A tryptophan near the end of the target chain, the first of an adjacent pair, sat at the center of the modelled binding site. It belonged to a DUF469 domain-containing protein from Pseudomonadota, and the binder was a nanobody. Nothing here was measured in a lab: all structures and binding effects were computed predictions.

Target sequence: MAKQQRSRRLRKKLHIDEFQELGFSIAWRFAEGTPEEQLDKTVDALIDEVIEPNGLAFDGSGYLAWEGLICLQQTGKCTDEHRELVRKWLNDKQLQDVQVSELFDVWWD

Starting nanobody: QVQLVESGGGLVQAGGSLRLSCAASGFTFGISSTHWYRQAPGKEREWVAAILWNSGRTHYADSVKGRFTISRDNAKNTVYLQMNSLKPEDTAVYYCNVKAHSPLEGKYEYWGQGTQVTVSA

The predicted pose of the binder on its target:
Amino acid sequence: MAKQQRSRRLRKKLHIDEFQELGFSIAWRFAEGTPEEQLDKTVDALIDEVIEPNGLAFDGSGYLAWEGLICLQQTGKCTDEHRELVRKWLNDKQLQDVQVSELFDVWWD
Amino acid sequence: QVQLVESGGGLVQAGGSLRLSCAASGFTFGISSTHWYRQAPGKEREWVAAILWNSGRTHYADSVKGRFTISRDNAKNTVYLQMNSLKPEDTAVYYCNVKAHSPLEGKYEYWGQGTQVTVSA
């Protein structure tokens, strides 16, 4: 017999199932000798061209090597489409060592 | 080395207040959320509250909702639990738990050593 599902109210309260919140992490590296102005411009472009238009938030840091977390601005789930969009954008900028994680639960994983 | 240090515990009368701190050091970016748990003698550890790193959205157990407030000071890399209207049943060791993620290492989590809170009648 199928297991009874928790009520919608409880699922929403616990942030599970359809109320789960998913994010992913990313990393990349700029080439040695990249000017600091270009580092800033690239990160600003990531935010302006990818993060903000897709309702995402990015919290990261670095100098030549960068790492950070991406989640939705609102309650919800990042998707594999978000992951591939970010991966493609980073690769198109010819950044090195691009890594994009699997989706994970920002509350419970 | 990653370290979590809880502080702010102590003895307080029912109806009183305490503020717990969880100071994190040795972390790079990748923190997704910070949680508080508690464990009373002879009981299982129970979840109390959580805050998301990015958005600052919070979530509370029913037993503490309206009395406890979790918050974060980004400049100090510290998460707080403000506990008001304390009851004897809030007596426990309180633990800080940080969840983190890296594309290179996957998911990981850290626990503090705990801080004792005792609420007298």

Numbering ran sequentially along each chain, without an antibody scheme. That tryptophan was Trp107, in a target loop with Val106 and Trp108. Of the nanobody's three binding loops, CDR1 hydrogen-bonded to the backbone there, CDR2 packed alongside, and CDR3 reached across to the target's strands. Each variant was made from the incumbent, the best design so far, and compared with it.

## Variant 1: CDR1 and Leu52

The mutations were Phe29Val, Ser33Phe, His35Asn and Leu52Arg. Binder Ser33 and His35 had hydrogen-bonded to the backbone of the target's tryptophan loop, Leu52 had packed against that loop, and Phe29 had grazed target Ser61 and Glu67.

The variant scored far below the starting design and could not be placed reliably. Replacing a small hydrogen-bonding residue with a ring, and leucine with a charge, may have spoiled the fit.

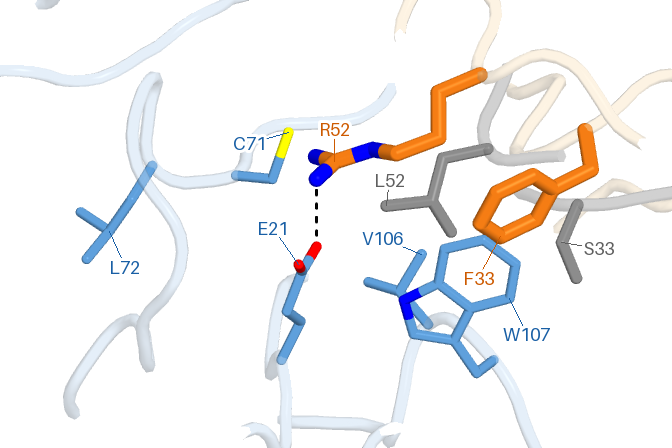
Leu52Arg and Ser33Phe with target Val106 and Trp107, showing old side chains in gray, new ones in orange and target residues in blue. Dashes in these pictures mark polar contacts in a single prediction; the text follows the consensus of the predictions, so the two can differ.

## Variant 2: CDR2 and Ser102

Ile51Tyr, Leu52Phe, Arg57Lys and Ser102Val came together. Binder Leu52 had rested against target Val106 and Trp107, and Arg57 had formed a salt bridge with target Glu21. The other two positions made only slight contact.

A large predicted loss followed, with no dependable binding pose. Two added aromatic rings might have crowded CDR2.

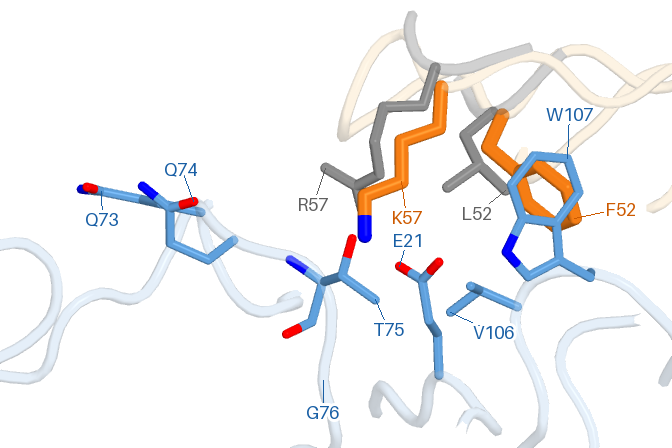
Arg57Lys and Leu52Phe, overlaid on the earlier pose, with target Glu21, Val106 and Trp107.

## Variant 3: Either side of Pro103

Ser102Glu changed a serine that brushed target Ser25 and Glu67, while Leu104Phe changed a leucine lying against target Gln99.

The pair was predicted to destabilize the complex strongly. The new phenylalanine kept leucine's contact, but binder Glu102 sat near target Glu67, suggesting repulsion between the acids. Binder Pro103 also lost contact with target Ser101.

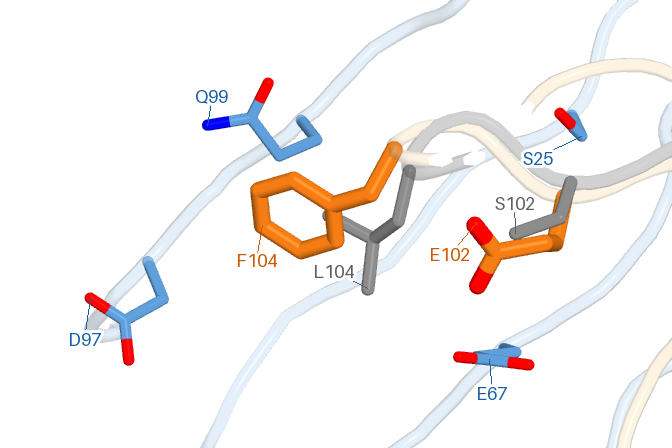
Ser102Glu and Leu104Phe with target Ser25, Glu67 and Gln99.

## Variant 4: Aromatics in CDR3

Lys99Phe was paired with His101Tyr. The lysine had leaned on target Trp108, and the histidine had hydrogen-bonded to target Ser25 while touching target Phe104.

This design scored far below the incumbent, and its placement was uncertain. Tyrosine may have been too long to reproduce histidine's hydrogen bond, though either mutation could have been responsible.

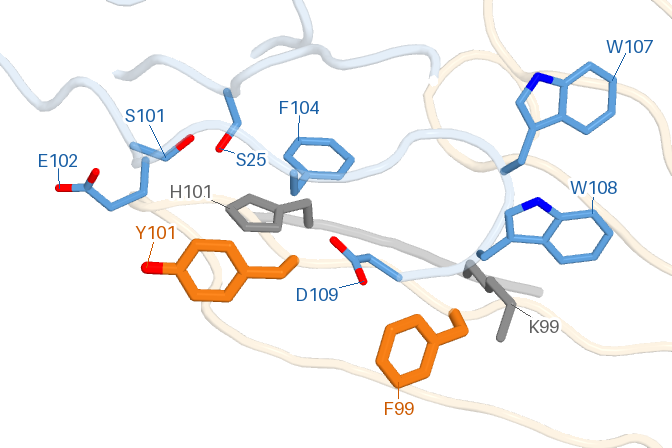
His101Tyr and Lys99Phe, overlaid on the earlier pose, with target Ser25, Phe104 and Trp108.

## Variant 5: Asn54 and Lys107

Asn54Trp enlarged a residue touching target Cys71, and Lys107Arg replaced the salt-bridge partner of target Asp109.

The result was about level, so the incumbent stayed. Binder Trp54 spread across target Ala57, Asp59, Cys71 and Gln73, while the arginine touched Asp109 without a salt bridge. Extra packing and lost charge pairing may have offset each other.

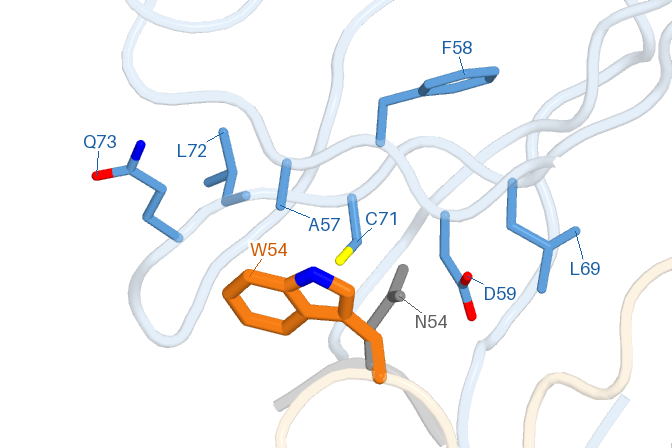
Asn54Trp with target Ala57, Asp59, Cys71 and Gln73.

## Variant 6: One ring out, one ring in

Phe29Leu altered a light contact with target Ser61 and Glu67, and Leu104Tyr altered the residue against target Gln99.

The prediction was essentially unchanged, and neither mutation was kept. Binder Tyr104 additionally reached target Ala27, but Leu29 only skimmed target Ser61, and binder Pro103 lost target Ser101. These small changes may have cancelled out.

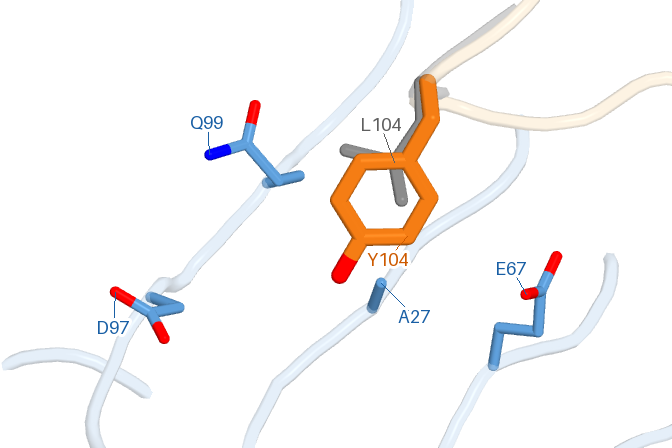
Leu104Tyr with target Ala27, Glu67 and Gln99.

## Variant 7: Charges along CDR3

Ile51Leu accompanied Ser102Asp, Pro103Asp and Leu104Lys. Binder Pro103 had nestled among target Ser25, Ile26, Ala27, Gln99 and Ser101, with the leucine also on Gln99. Binder positions 51 and 102 hardly touched the target.

The predicted loss was large, and no reliable pose emerged. Losing proline's rigid ring while adding acids near target Glu67 was a plausible cause.

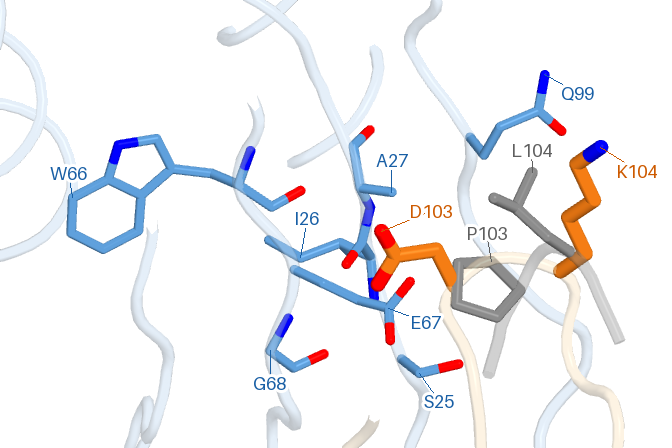
Pro103Asp and Leu104Lys, overlaid on the earlier pose, with target Ser25, Ala27, Glu67 and Gln99.

## Variant 8: Across the binding loops

This variant combined Phe29Val, Ile51Glu, Arg57Asp and Leu104Tyr. Binder Arg57 had paired with target Glu21 and hydrogen-bonded to the backbone of target Gln73. Binder Phe29 and Ile51 made glancing contacts, and Leu104 lay against target Gln99.

It scored above the starting design and became the incumbent, carrying all four mutations forward. Binder Val29 and Tyr104 both packed against target Glu67, the tyrosine also covered target Ala27 and Gln99, and binder Asp57 settled against target Trp107, which Glu51 only grazed. The added packing apparently outweighed trading a salt bridge for like charges at Glu21, although no single mutation could be credited.

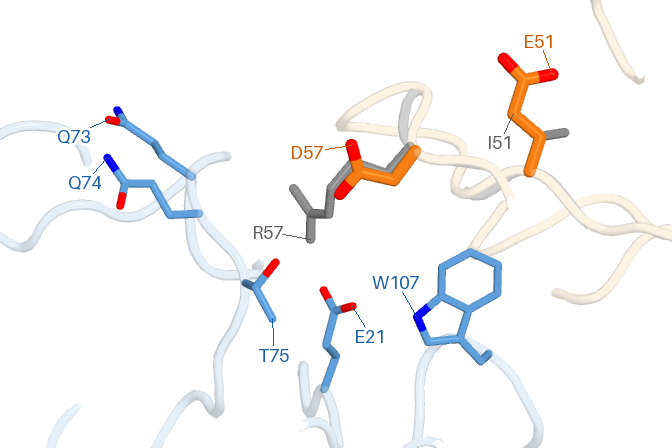
Arg57Asp and Ile51Glu with target Glu21, Gln73 and Trp107.

## Variant 9: Polar residues in CDR1

Phe27Ser removed a ring that skimmed target Ser61, and Val29Gln replaced the valine against target Glu67.

Together they were predicted to destabilize the complex greatly, leaving no trustworthy pose. Such modest contacts hardly explained the size of the effect; the hydrophobic residues may also have supported CDR1's shape.

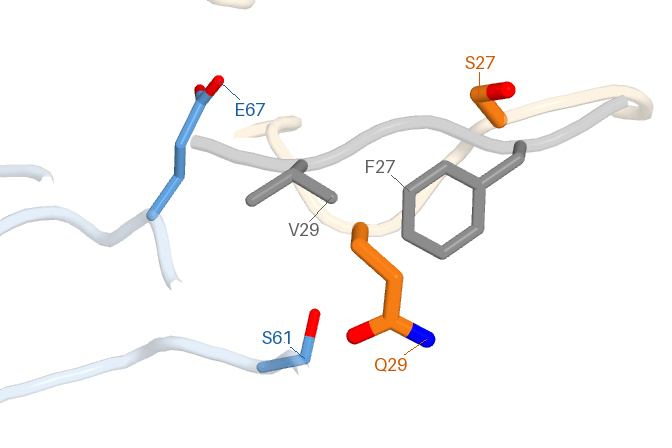
Val29Gln and Phe27Ser, overlaid on the earlier pose, with target Ser61 and Glu67.

## Variant 10: Asn54 and Ser102

Next came Asn54Ser and Ser102Ile. In the incumbent, Asn54 touched target Cys71 and hydrogen-bonded to the backbone of target Leu72, while Ser102 brushed target Ser25 and Glu67.

The variant scored far lower and had no well-defined placement. Serine may have been too short for that hydrogen bond, or isoleucine too bulky for CDR3.

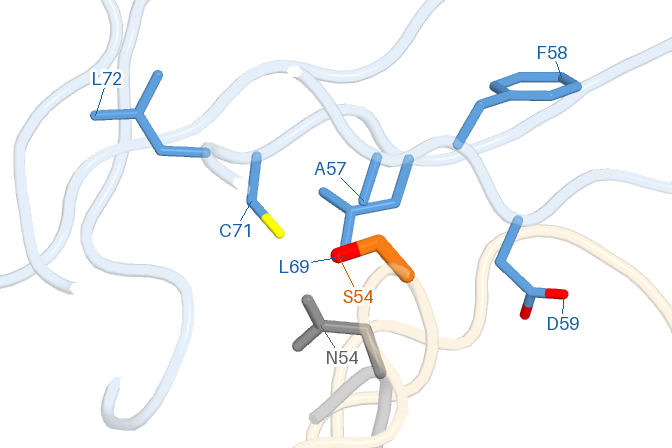
Asn54Ser with target Asp59, Cys71 and Leu72.

## Variant 11: Glu51 and CDR3

The reversion Glu51Ile joined Pro103Val, Lys107Arg and Tyr108Gln. In the binder, Glu51 had grazed target Trp107, Pro103 had covered target Ser25 through Ala27 and Gln99, Lys107 had touched target Asp109, and Tyr108 had no consistent partner.

This was a predicted loss, even though the valine retained much of proline's packing and the arginine formed a salt bridge with Asp109. Binder Ser32 lost target Phe104, but the contacts gave no clear explanation.

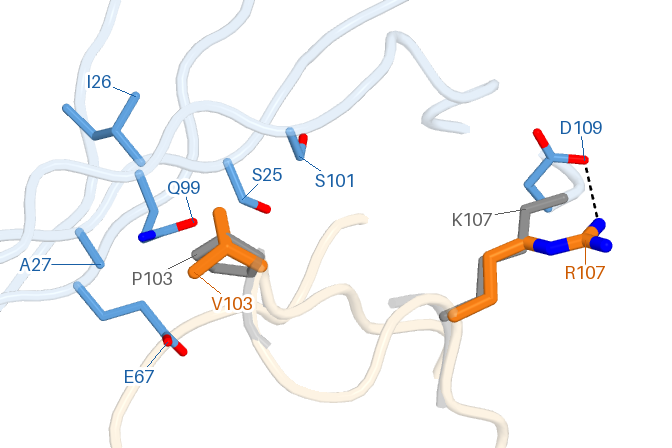
Pro103Val and Lys107Arg with target Ser25, Gln99 and Asp109.

## Variant 12: Facing the tryptophan loop

Ser32Arg, Ser33Asp and His35Glu put charges on residues that hydrogen-bonded to the backbone of target Val106 or Trp107. Ala50Ile enlarged a residue tucked against Trp107.

The design scored far below the incumbent, with no credible pose. This snug region probably had little room for extra bulk or for charges stripped of water.

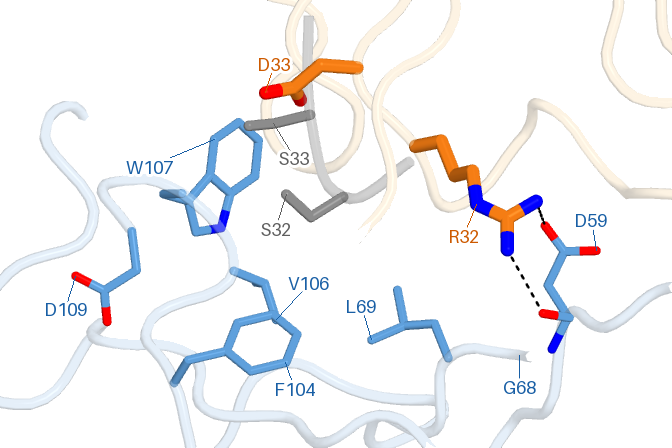
Ser32Arg and Ser33Asp with target Phe104, Val106 and Trp107.

## Variant 13: Longer side chains

Asp57Glu lengthened the acid against target Trp107, and Ser102Met lengthened the residue near target Ser25 and Glu67.

The outcome was a large predicted loss. Both positions kept their contacts, but elsewhere binder His101 lost its hydrogen bond to target Ser25, and binder Ser32 and Tyr104 lost packing against target Phe104 and Glu67, respectively. The added length may have displaced neighboring residues.

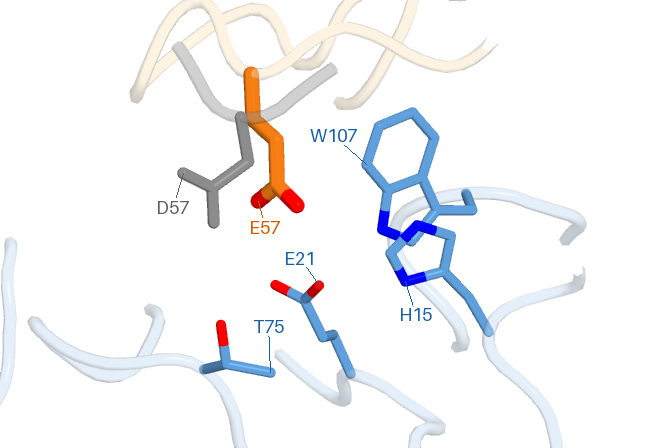
Asp57Glu with target His15, Glu21 and Trp107.

## Variant 14: Phe27 and His59

Phe27Tyr added a hydroxyl to the ring skimming target Ser61. His59Glu replaced a histidine that hydrogen-bonded to the backbone of target Lys13 and packed among target Lys13, His15, Trp107 and Trp108.

The pair was predicted to stabilize the complex, and both mutations entered the incumbent. Binder Glu59 hydrogen-bonded to target His15 and still touched Trp107. Nearby, the backbone of binder Tyr60 bonded to target Lys13, and binder Asp62 gained a salt bridge with target Arg9. An acid plausibly suited this basic patch, although a contribution from Tyr27, still only skimming Ser61, could not be excluded.

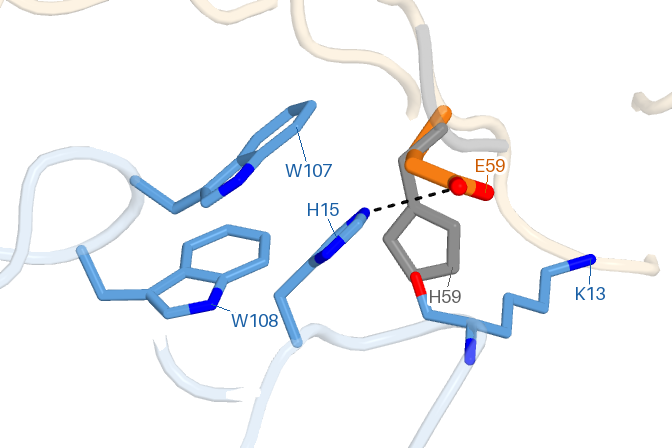
His59Glu with target Lys13, His15, Trp107 and Trp108.

## Variant 15: Two hydrogen-bonding residues

Glu59Ser and His101Ile replaced the side chains bonded to target His15 and Ser25, respectively.

The variant scored below the incumbent. Binder Ser59 bonded to the backbone of target Lys13 instead, and Ile101 used its own backbone to reach target Ser25. These substitutes perhaps failed to repay the missing His15 bond and the lost salt bridge between binder Asp62 and target Arg9.

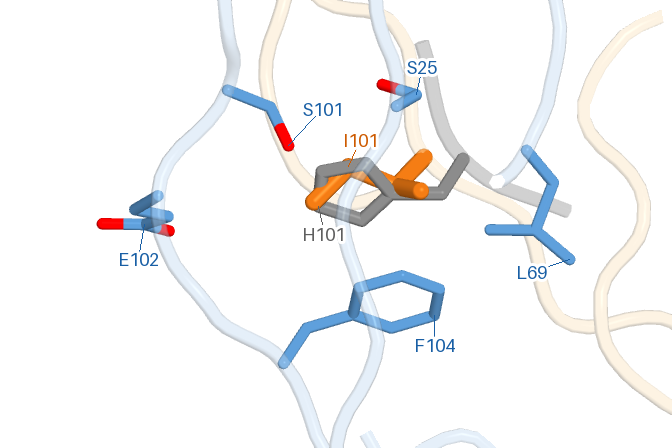
His101Ile with target Ser25, Ser101 and Phe104.

## Variant 16: Leucines in CDR3

Ser102Leu and Pro103Leu changed the serine beside target Glu67 and the proline seated on the target's strands.

Strong destabilization was predicted. Binder Leu102 now packed against target Ser25 and Gln99, but Leu103 offered only a backbone hydrogen bond to Gln99. Binder His101 and Asp62 also lost their bonds to target Ser25 and Arg9, suggesting that a reshaped CDR3 disturbed the wider interface.

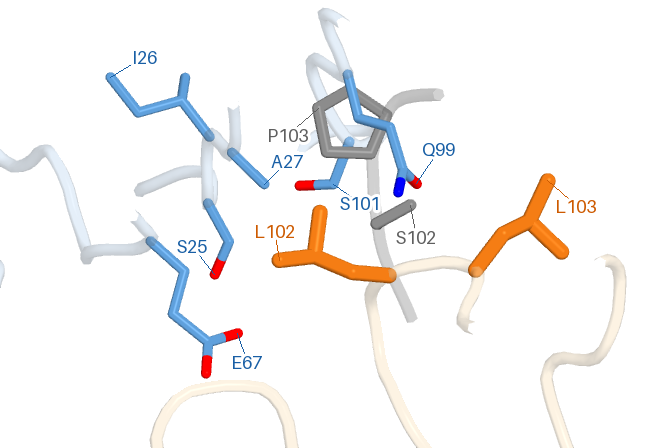
Pro103Leu and Ser102Leu with target Ser25, Ala27 and Gln99, the old binder overlaid on the new pose.

## Variant 17: Revisiting Arg57 and His59

Gly30Ser and Pro103Val accompanied the reversions Asp57Arg and Glu59His. Both acids had touched target Trp107, the glycine had grazed target Leu69, and the proline had rested on the strands.

This combination scored far lower, and the nanobody shifted. Binder Arg57 regained target Glu21, but Ser30, His59 and Val103 had no steady partners. One restored salt bridge apparently could not replace so much packing.

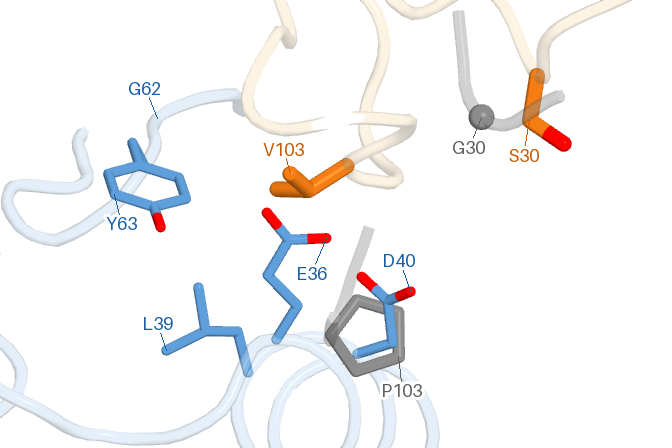
Pro103Val and Gly30Ser with target Glu36, Leu39 and Tyr63, the old binder overlaid on the new pose.

## Variant 18: Prolines in two loops

The mutations were Asp57Pro, Thr58Arg, Glu59Leu and Ser102Pro. Binder residues 57 to 59 had lain along target Trp107, with Glu59 bonded to target His15, while Ser102 brushed target Ser25 and Glu67.

A large predicted loss came with a changed pose. Of the new residues, only Pro57 held a contact, and binder Ser32 and Ser33 lost their bonds to target Val106. The prolines may have forced unsuitable backbone shapes.

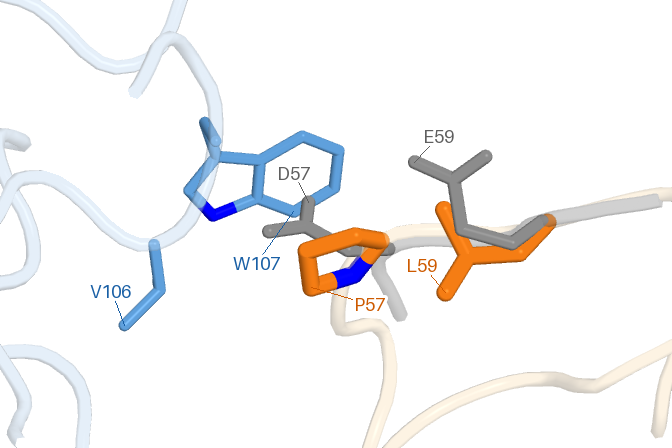
Glu59Leu and Asp57Pro with target Val106 and Trp107, the old binder overlaid on the new pose.

## Variant 19: Enlarging small residues

Gly30Ile, Ser32Asn, Asp57Leu and Ser102Thr were combined. Binder Ser32 had engaged target Phe104 and Val106, Asp57 had touched target Trp107, and the other two made faint contacts.

The design scored below the incumbent. Binder Ile30 and Asn32 gained packing against target Leu69, but binder Ser33 lost its hydrogen bonds to the tryptophan loop, and Val29 lost target Glu67. The added bulk may have nudged CDR1 out of position.

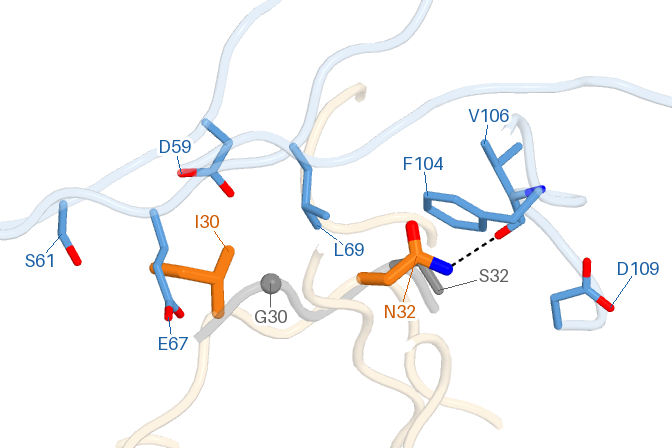
Ser32Asn and Gly30Ile with target Glu67, Leu69, Phe104 and Val106.

## What the predictions favored

Variant 14 was the best design overall and scored far above the start. It carried Phe27Tyr, Phe29Val, Ile51Glu, Arg57Asp, His59Glu and Leu104Tyr, and its interface was predicted with confidence.

Final nanobody: QVQLVESGGGLVQAGGSLRLSCAASGYTVGISSTHWYRQAPGKEREWVAAELWNSGDTEYADSVKGRFTISRDNAKNTVYLQMNSLKPEDTAVYYCNVKAHSPYEGKYEYWGQGTQVTVSA

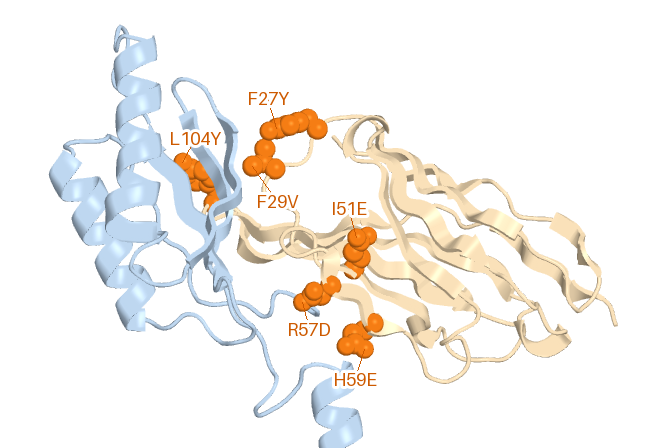
The final complex, with the target in pale blue, the binder in pale orange and side chains that differ from the start as orange spheres.

Because mutations always came in groups, preferences at single positions remained inferences. Around the target's Val106, Trp107 and Trp108, the predictions favored compact hydrogen-bonding residues on the binder (Ser32, Ser33 and His35), supported by packing from its Trp47, Ala50, Leu52, Asp57 and Lys99. The target's Arg9, Lys13 and His15 suited acids at binder positions 59 and 62, while target Asp109 paired with binder Lys107.

On the target's strands, the favored binder offered a hydrogen bond from His101, a small Ser102, a rigid Pro103, and packing from Val29 and Tyr104. Ser102 made little contact, yet every variant that replaced it scored lower.

The changes to avoid, by these predictions, were bulk or charge at binder positions 32, 33, 35, 50 and 52, loss of hydrophobic character at 27 and 29, acids beside target Glu67, and replacement of binder Ser102 or Pro103. Added contacts were favored when the hydrogen bonds to the tryptophan loop and the seating of CDR3 stayed intact.